# Substitutions in a nanobody modelled against biphenyl 2,3-dioxygenase

Target, from bacterial biphenyl 2,3-dioxygenase: MTEATDFVTVAPAADLPPGERLVFEYGRHWVVVFNVDGEYYAIEDCCTHEEYPLSEGTLRGYSIECAKHGANFDIRTGEVLAPPAIIPVKTYPVRIQDGQIQVAVPG

Starting nanobody (VHH): QVQLVESGGGMVQPGGSLRLSCAASGFTFSVFLMSWVRRAPGKGPEWVSTIMASSGGTSYADSVKGRFTISRDNAKNTLYLQMNSLKPEDTALYYCARVASFRSGGKFSHWGQGTQVTVSS

Predicted complex (target, then binder):
């Protein structure tokens, strides 16, 4: 059971077309949201290897490659897919409600 | 619908000051990084400054450091740029922009219509 976390309304879904990404800041967290062919995924925007923004990397399928040293993470699960990172990246639930992107991020 | 509306531009002599404002609506302003970008006559866009959502962290282009101050009021959904010690080379159309990503000096998802700043004696 995860701790209770309210969904943060970020922006209209129309702001994030397929293939695009959107970065926002809430509390201490920088979060990137990806739209992959109508599927929405949110992760902490910080490579666990050297704390570089993952939003600046290249997305291939569901694998985001950190631009700094090439660590890869699965945006759906946060799992490390390629070195040099060894720690998974945190993921956050995303939903579309009333045409708005909402992400569950601790405040 | 996302809207960004700039104001506060005008004509000013070298050494003068102006304060630009940008009214934001249609999105949760308080969670987005925001930037000012300018476009001088005959030039492409030039990034000026960026401010973080809640932490107050700021960054500036070298050409404006020490002269320009970016700020925001999240309760009023407003972004500001205080411009001091203005120079003729600051003459440009100034845009309020919502940051989309930081790749290649920043990507912006939405822009306002711009407000003209003219520095001339």
């Amino acid at each position: 059971m995860t701790e209770a976390t309210d969904f943060v309304t970020v922006a209209p879904a129309a702001d994030l077309p397929p293939g695009e990404r959107l970065v926002f800041e809430y509390g201490r967290h920088w979060v990137v949201v990806f739209n992959v062919d109508g599927e929405y995924y949110a992760i902490e925007d910080c490579c666990t290897h050297e704390e570089y923004p993952l939003s600046e990397g290249t997305l291939r399928g569901y694998s985001i490659e950190c631009a700094k040293h090439g660590a890869n993470f699965d945006i759906r699960t946060g799992e490390v897919l390629a070195p040099p990172a060894i720690i998974p990246v945190k993921t956050y639930p995303v939903r579309i409600q009333d045409g708005q992107i909402q992400v569950a991020v601790p405040g | 619908q996302v809207q960004l509306v700039e104001s506060g531009g005008g004509m000013v002599q070298p050494g003068g000051s102006l304060r630009l404002s940008c009214a934001a609506s249609g999105f949760t302003f308080s969670v987005f990084l925001m930037s000012w970008v300018r476009r001088a006559p005959g030039k492409g866009p030039e990034w000026v400054s960026t401010i973080m959502a809640s932490s107050g962290g700021t960054s500036y282009a070298d050409s404006v450091k020490g002269r320009f101050t970016i700020s925001r009021d999240n309760a009023k959904n407003t972004l500001y740029l205080q411009m001091n010690s203005l120079k003729p080379e600051d003459t440009a159309l100034y845009y309020c922009a919502r940051v989309a990503s930081f790749r290649s000096g920043g990507k912006f998802s939405h822009w306002g219509q711009g407000t003209q700043v003219t520095v001339s004696s």

The site on the target includes strand residues V8 to P12, L22 to Y26 and W30, helical residues D15 and E56, and loop residues G27, D45, Y52 and P53. It mixes hydrophobic and acidic side chains. Numbering is sequential along each chain and follows no antibody scheme.

All structures and outcomes here are computed predictions and may not reflect real binding. Each design is built on, and compared with, the best one so far, called the baseline. The first baseline is the starting nanobody, which has no reliable placement on the target.

## T28S

In the T28S variant, the predicted interaction with the target is preserved. S28, in CDR1, hydrogen-bonds to the backbone of target T9 and V10, and also rests against V10 and pairs with it backbone to backbone. Serine keeps threonine's hydroxyl, which may explain the tie, although the start offers no dependable contacts for comparison. T28 stays.

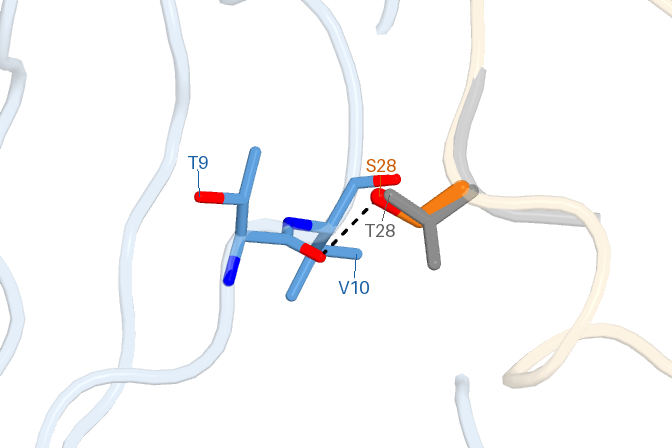
T28S beside target T9 and V10, with the old side chain in gray, the new one in orange and target residues in blue. Dashes in these pictures mark polar contacts in a single prediction; the text goes by what most predictions agree on, which may be fewer bonds.

## F27I

Owing to F27I, the complex is predicted to weaken. Neither version can be placed with confidence, so contacts cannot explain the preference for an aromatic ring at this CDR1 position. F27 stays.

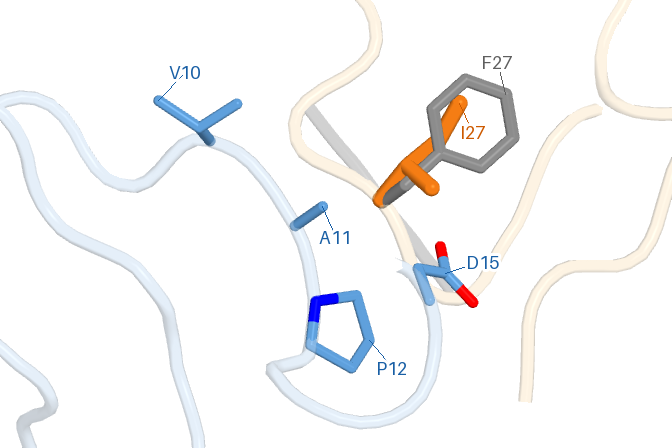
F27I with target V10, A11, P12 and D15.

## F102H

Set against the baseline, the F102H variant is predicted to bind better. The nanobody now takes a defined position, with H102 in CDR3 lying against target W30, D45 and P53. Histidine offers a flat ring with polar nitrogens, which plausibly suits a patch that is part hydrophobic and part acidic. This design becomes the baseline.

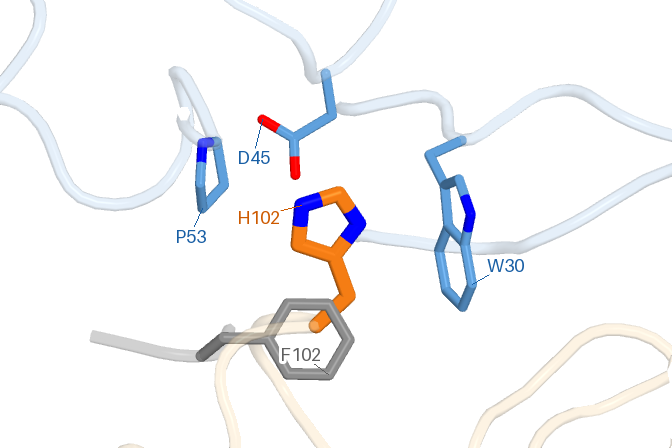
F102H with target W30, D45 and P53, the old binder laid onto the new pose.

## M52R

On a quick look at the prediction, M52R seems to help binding. In CDR2, M52 leans on target W30, whereas R52 forms a salt bridge with target E25. Binder S54 loses its hydrogen bond to E25, and binder F32 gains contact with target F24. The charge pair and new aromatic packing probably outweigh the losses. R52 joins H102 in the baseline.

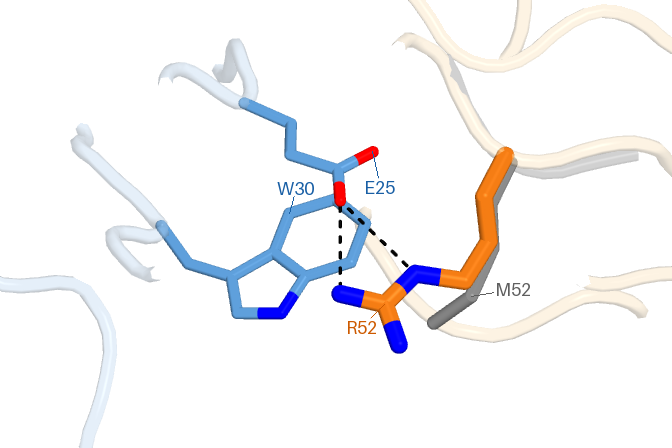
M52R with target E25 and W30.

## T28I

In the T28I variant, the modelled interaction is weakened. I28 keeps the main-chain pairing with target V10 and touches T9 and V10, but has no hydroxyl to bond to their backbone as threonine does. Elsewhere, binder H110 loses its hydrogen bond to target D15, while binder H102 gains one to the backbone of target D45. Hydrophobic contact seems a poor replacement for the hydroxyl, and T28 stays.

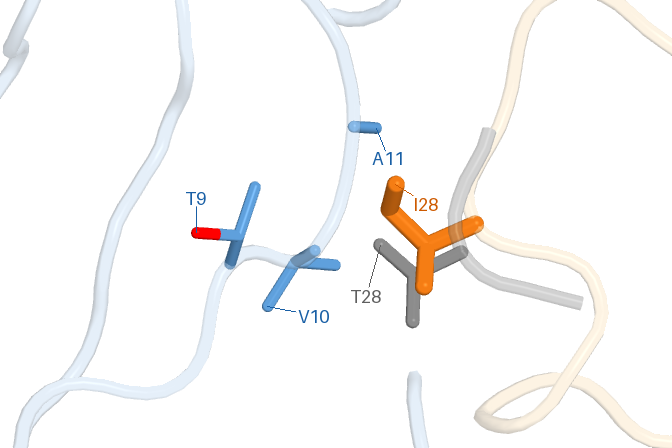
T28I with target T9, V10 and A11.

## R52K

With R52K, the complex is expected to weaken. Lysine keeps the positive charge but only grazes target E25, and the returning hydrogen bond from binder S54 to E25 does not make up for the salt bridge. Arginine's longer reach and broad guanidinium group probably matter here, so charge alone appears insufficient. R52 stays.

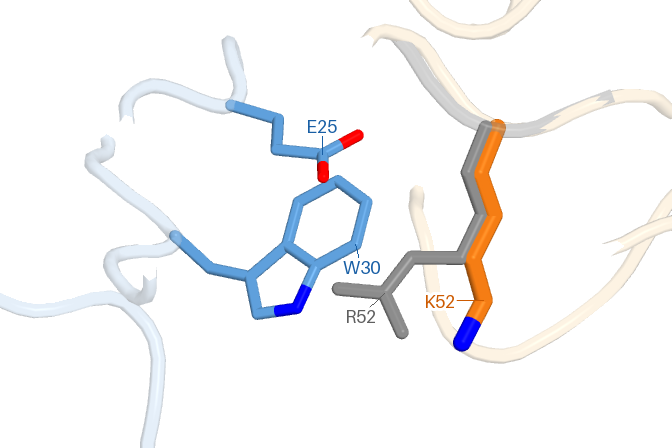
R52K with target E25 and W30.

## S55H

Compared with the baseline, the S55H variant has about equal predicted binding. Neither residue at this CDR2 position keeps a lasting contact with the target, which fits the tie. A hydrogen bond appears between binder R103 and target Y52 without evident benefit, and the baseline is unchanged.

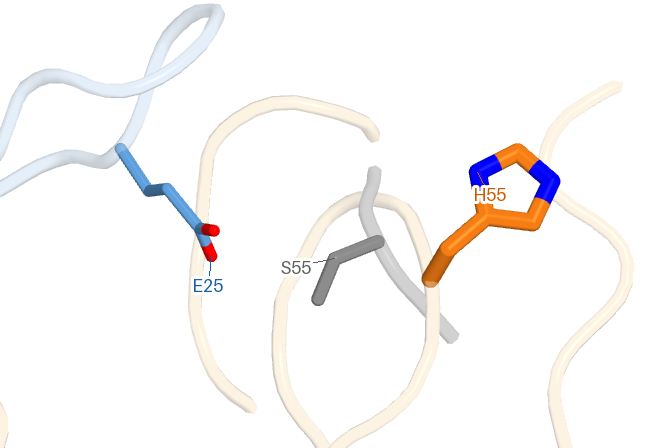
Binder substitution S55H with target E25.

## V31P

V31P seems to hurt predicted binding badly. V31, in CDR1, sits against target F24 and shares a backbone hydrogen bond with target E25. With proline, the nanobody has no reliable placement. Proline lacks an amide hydrogen and restricts the backbone, either of which could disrupt that pairing. V31 stays.

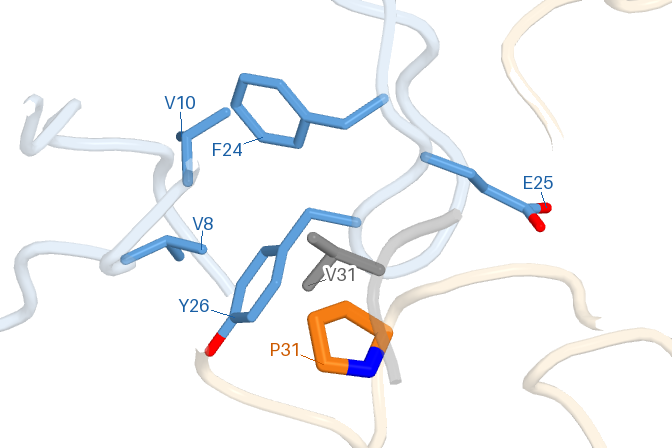
V31P with target V8, V10, F24, E25 and Y26.

## R98V

In the R98V variant, the computed interaction is greatly weakened. R98, at the base of CDR3, forms a salt bridge with target D15, while the short, neutral valine makes no stable contact. Binder F32 picks up packing against target V23, but the lost charge pair appears to count for much more. R98 stays.

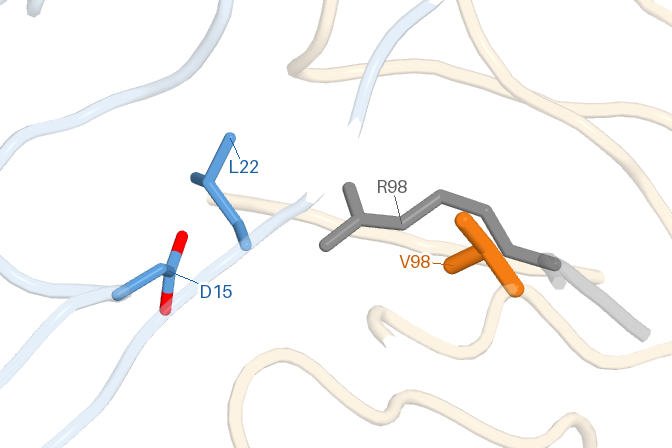
R98V with target D15 and L22.

## T28H+H102F+R103F

Owing to T28H+H102F+R103F, the modelled complex weakens sharply. H28 keeps most of threonine's contacts but loses the side-chain bond to the backbone of target V10. F102 touches target V23 and W30, giving up histidine's contact with P53 and its packing and hydrogen bond with D45. Next along CDR3, F103 still meets target P53 but cannot form arginine's salt bridge with target E56.

Each substitution removes a polar contact, and their costs cannot be separated. None is carried forward.

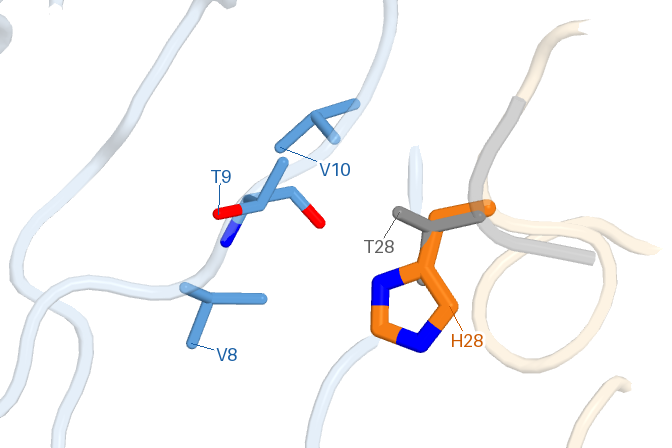
T28H with target V8, T9 and V10.

## G26M

Weighed against the baseline, the G26M variant is predicted to bind about as well. Glycine and methionine at this CDR1 position both merely brush target P12, so the added side chain apparently finds little to hold. G26 stays.

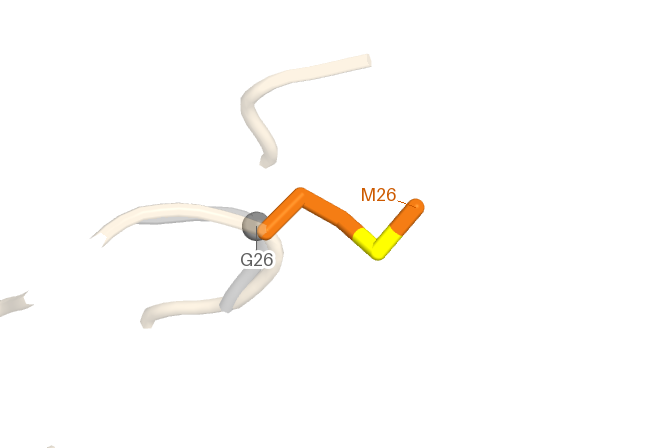
G26M, with no target residue near enough to be drawn.

## H110R

H110R looks neutral for predicted binding. At the end of CDR3, histidine's hydrogen bond to target D15 becomes a salt bridge, and binder framework residue V2 gains contact with target P12 and D15. Because binder R98 already pairs with D15, a second positive charge may add little. H110 stays.

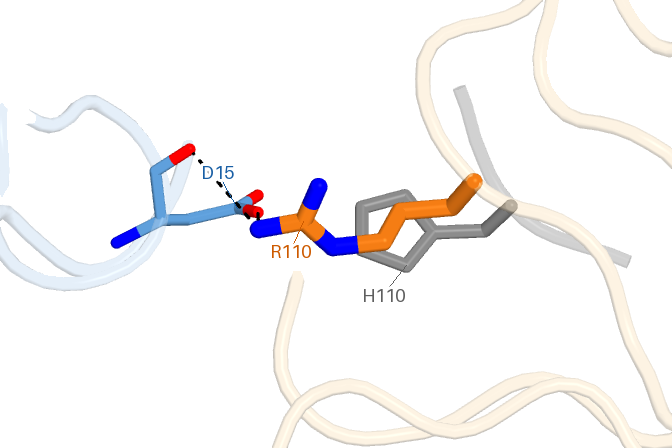
H110R with target D15.

## R103K

In the R103K variant, the interaction is expected to be preserved. K103 still lies against target P53 but loses the salt bridge to target E56, which suggests that this bridge is dispensable. The same exchange is costly at binder position 52, so the worth of a salt bridge seems to depend on its setting. The baseline keeps R103.

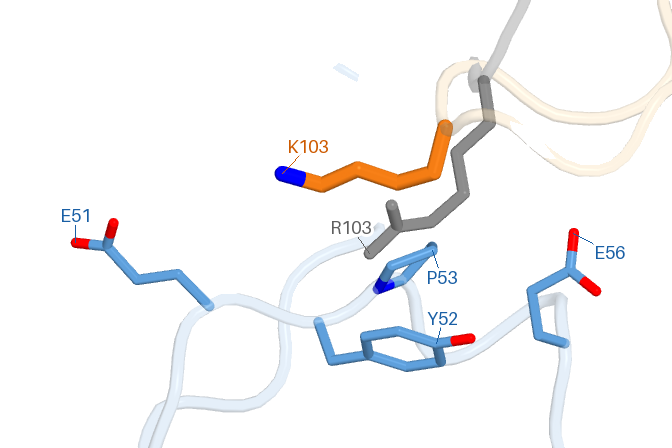
R103K with target E51, Y52, P53 and E56.

## S101A

With S101A, the predicted complex weakens. S101, in CDR3, only skims target V23 and E56, and alanine is similarly marginal against these and target S55. Binder F32 also loses contact with target F24. The local contacts do not explain the decline, though the hydroxyl may help shape the loop. S101 stays.

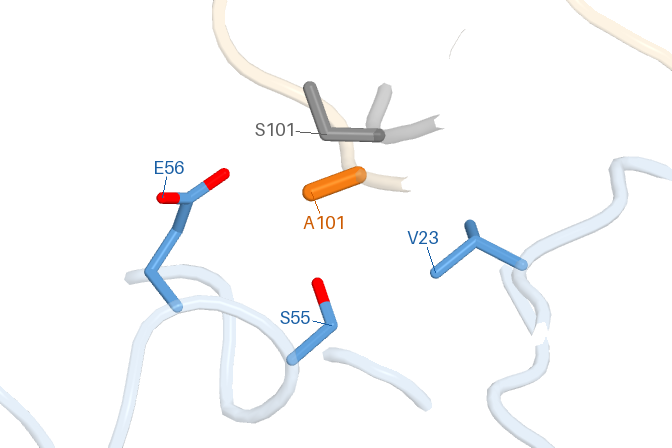
S101A with target V23, S55 and E56.

## A53Y+A100V+S101G

Relative to the baseline, the A53Y+A100V+S101G variant has far worse computed binding. In the baseline, A53 in CDR2 nestles against target E25 and hydrogen-bonds to it through its own backbone. In CDR3, A100 and S101 lightly touch target V23, with S101 also near E56. The variant cannot be placed reliably, so no single substitution can be blamed, and none is kept.

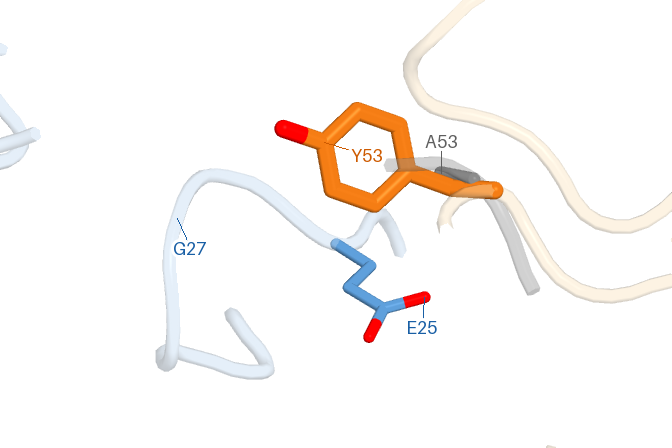
A53Y from the triple substitution, with target E25 and G27.

## A53Y

On its own, A53Y seems to hurt modelled binding severely. Y53 lies against target E25 and Y26, but the backbone hydrogen bond to E25 is gone. The bulky ring probably prevents the close approach that alanine allows. This substitution could account for the preceding result, although that does not show the other two to be harmless. A53 stays.

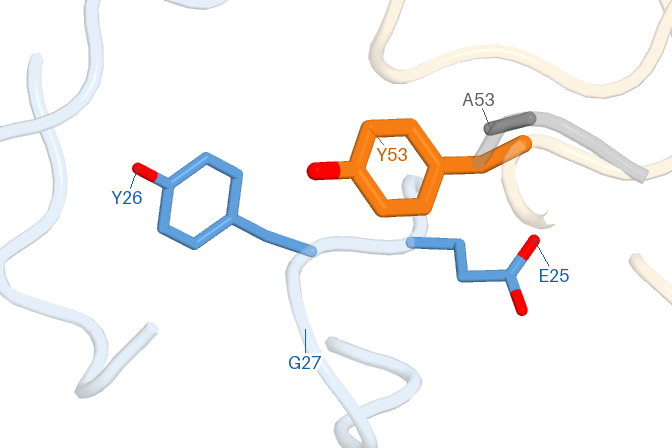
A53Y with target E25, Y26 and G27.

## S101W

In the S101W variant, the predicted interaction is weakened. Tryptophan makes fuller contact than serine, reaching target R21, V23 and S55. Binder A100 gains a backbone pairing with target V23, and binder H102 gains packing and a hydrogen bond with target E56.

In exchange, binder T28 loses its side-chain bond to the backbone of target V10, binder F32 leaves target F24, and H102 leaves target W30. The large ring seems to shift the nanobody away from more useful contacts. S101 stays.

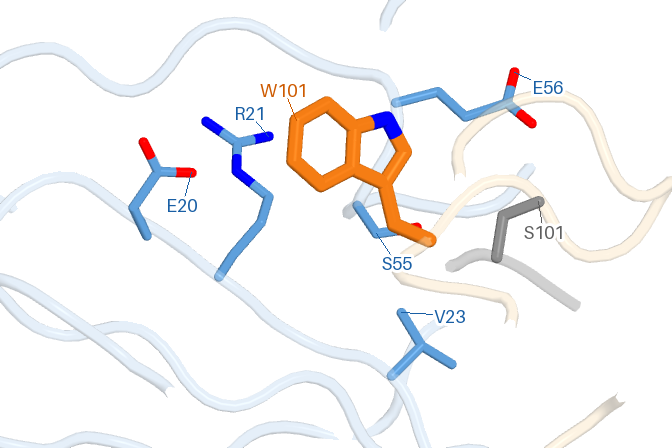
S101W with target E20, R21, V23, S55 and E56.

## R98E

Owing to R98E, the complex is predicted to weaken greatly. Glutamate replaces the arginine that pairs with target D15, and no dependable placement remains. Repulsion between the acids is plausible, but neutral valine also fares very poorly, so the missing salt bridge is the likely common cause. R98 stays.

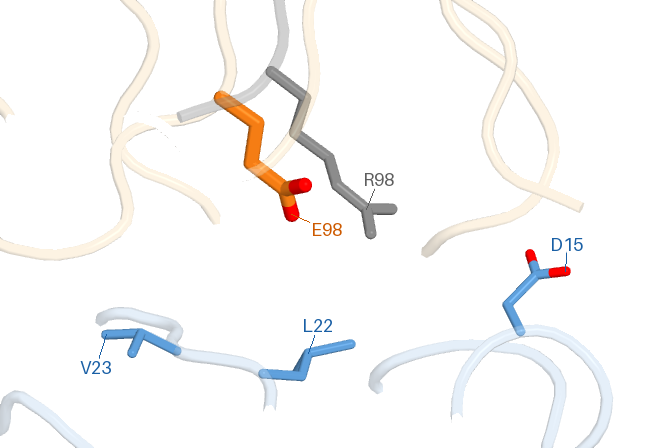
R98E with target D15, L22 and V23.

## H102R+R103I+F108Y

Set against the baseline, the H102R+R103I+F108Y variant is predicted to bind better. R102 keeps histidine's packing against target W30 and P53, and now forms a salt bridge with target D45 and a hydrogen bond to its backbone. I103 gives up the salt bridge with target E56 and fits against target Y52, P53 and E56. At position 108, also in CDR3, neither ring holds a steady contact.

Closer pairing with D45 and broader packing beside it are plausible reasons, but no variant isolates any of these substitutions. All three are carried forward.

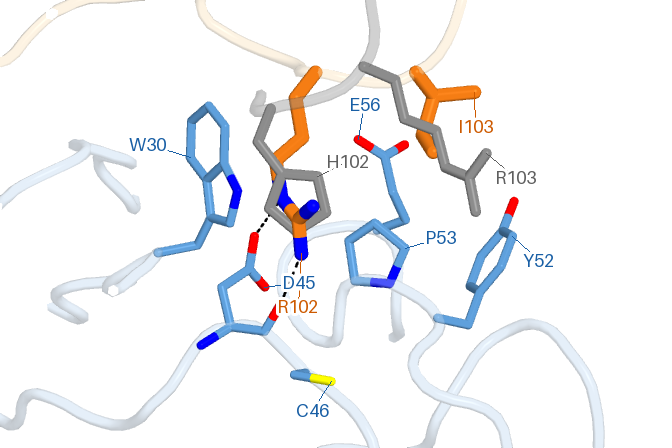
H102R+R103I with target W30, D45, C46, Y52, P53 and E56.

## M52R+F102H+H102R+R103I+F108Y, taken in sequence

The best design overall differs from the start by M52R+F102R+R103I+F108Y. Its predicted binding is far better than that of the start, and its interface is modelled with moderate confidence.

Final sequence: QVQLVESGGGMVQPGGSLRLSCAASGFTFSVFLMSWVRRAPGKGPEWVSTIRASSGGTSYADSVKGRFTISRDNAKNTLYLQMNSLKPEDTALYYCARVASRISGGKYSHWGQGTQVTVSS

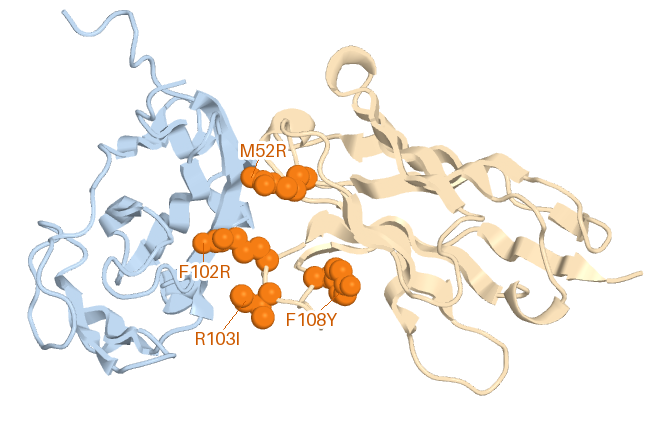
The whole final complex, with the target in pale blue, the binder in pale orange and side chains that differ from the start as orange spheres.

## What this target wants from a binder

The predictions favor arginines facing separate acids on the target: binder R52 with E25, R98 with D15, and R102 with D45. Single substitutions support the first two. R102, which also packs against target W30 and P53, arrives in a combination, though histidine's advantage over phenylalanine likewise suggests a need for polar groups there. Binder position 103 can do without its salt bridge, and every residue tried there touches target P53.

Along the target's strands, the predictions favor close backbone contact: a hydroxyl at binder position 28 for target T9 and V10, valine at 31 for target F24 and E25, and a small alanine at 53 against E25. Binder F27, F32 and L33 supply hydrophobic packing around these bonds. Serine is preferred at 101, where it hydrogen-bonds to target E56 in the final model.

The changes to avoid, by these predictions, are proline at binder position 31, tyrosine at 53 and loss of arginine at 98. Isoleucine at 27 or 28, lysine at 52, and alanine or tryptophan at 101 also carry a cost, while the larger side chains tried at 26, 55 and 110 bring no expected gain.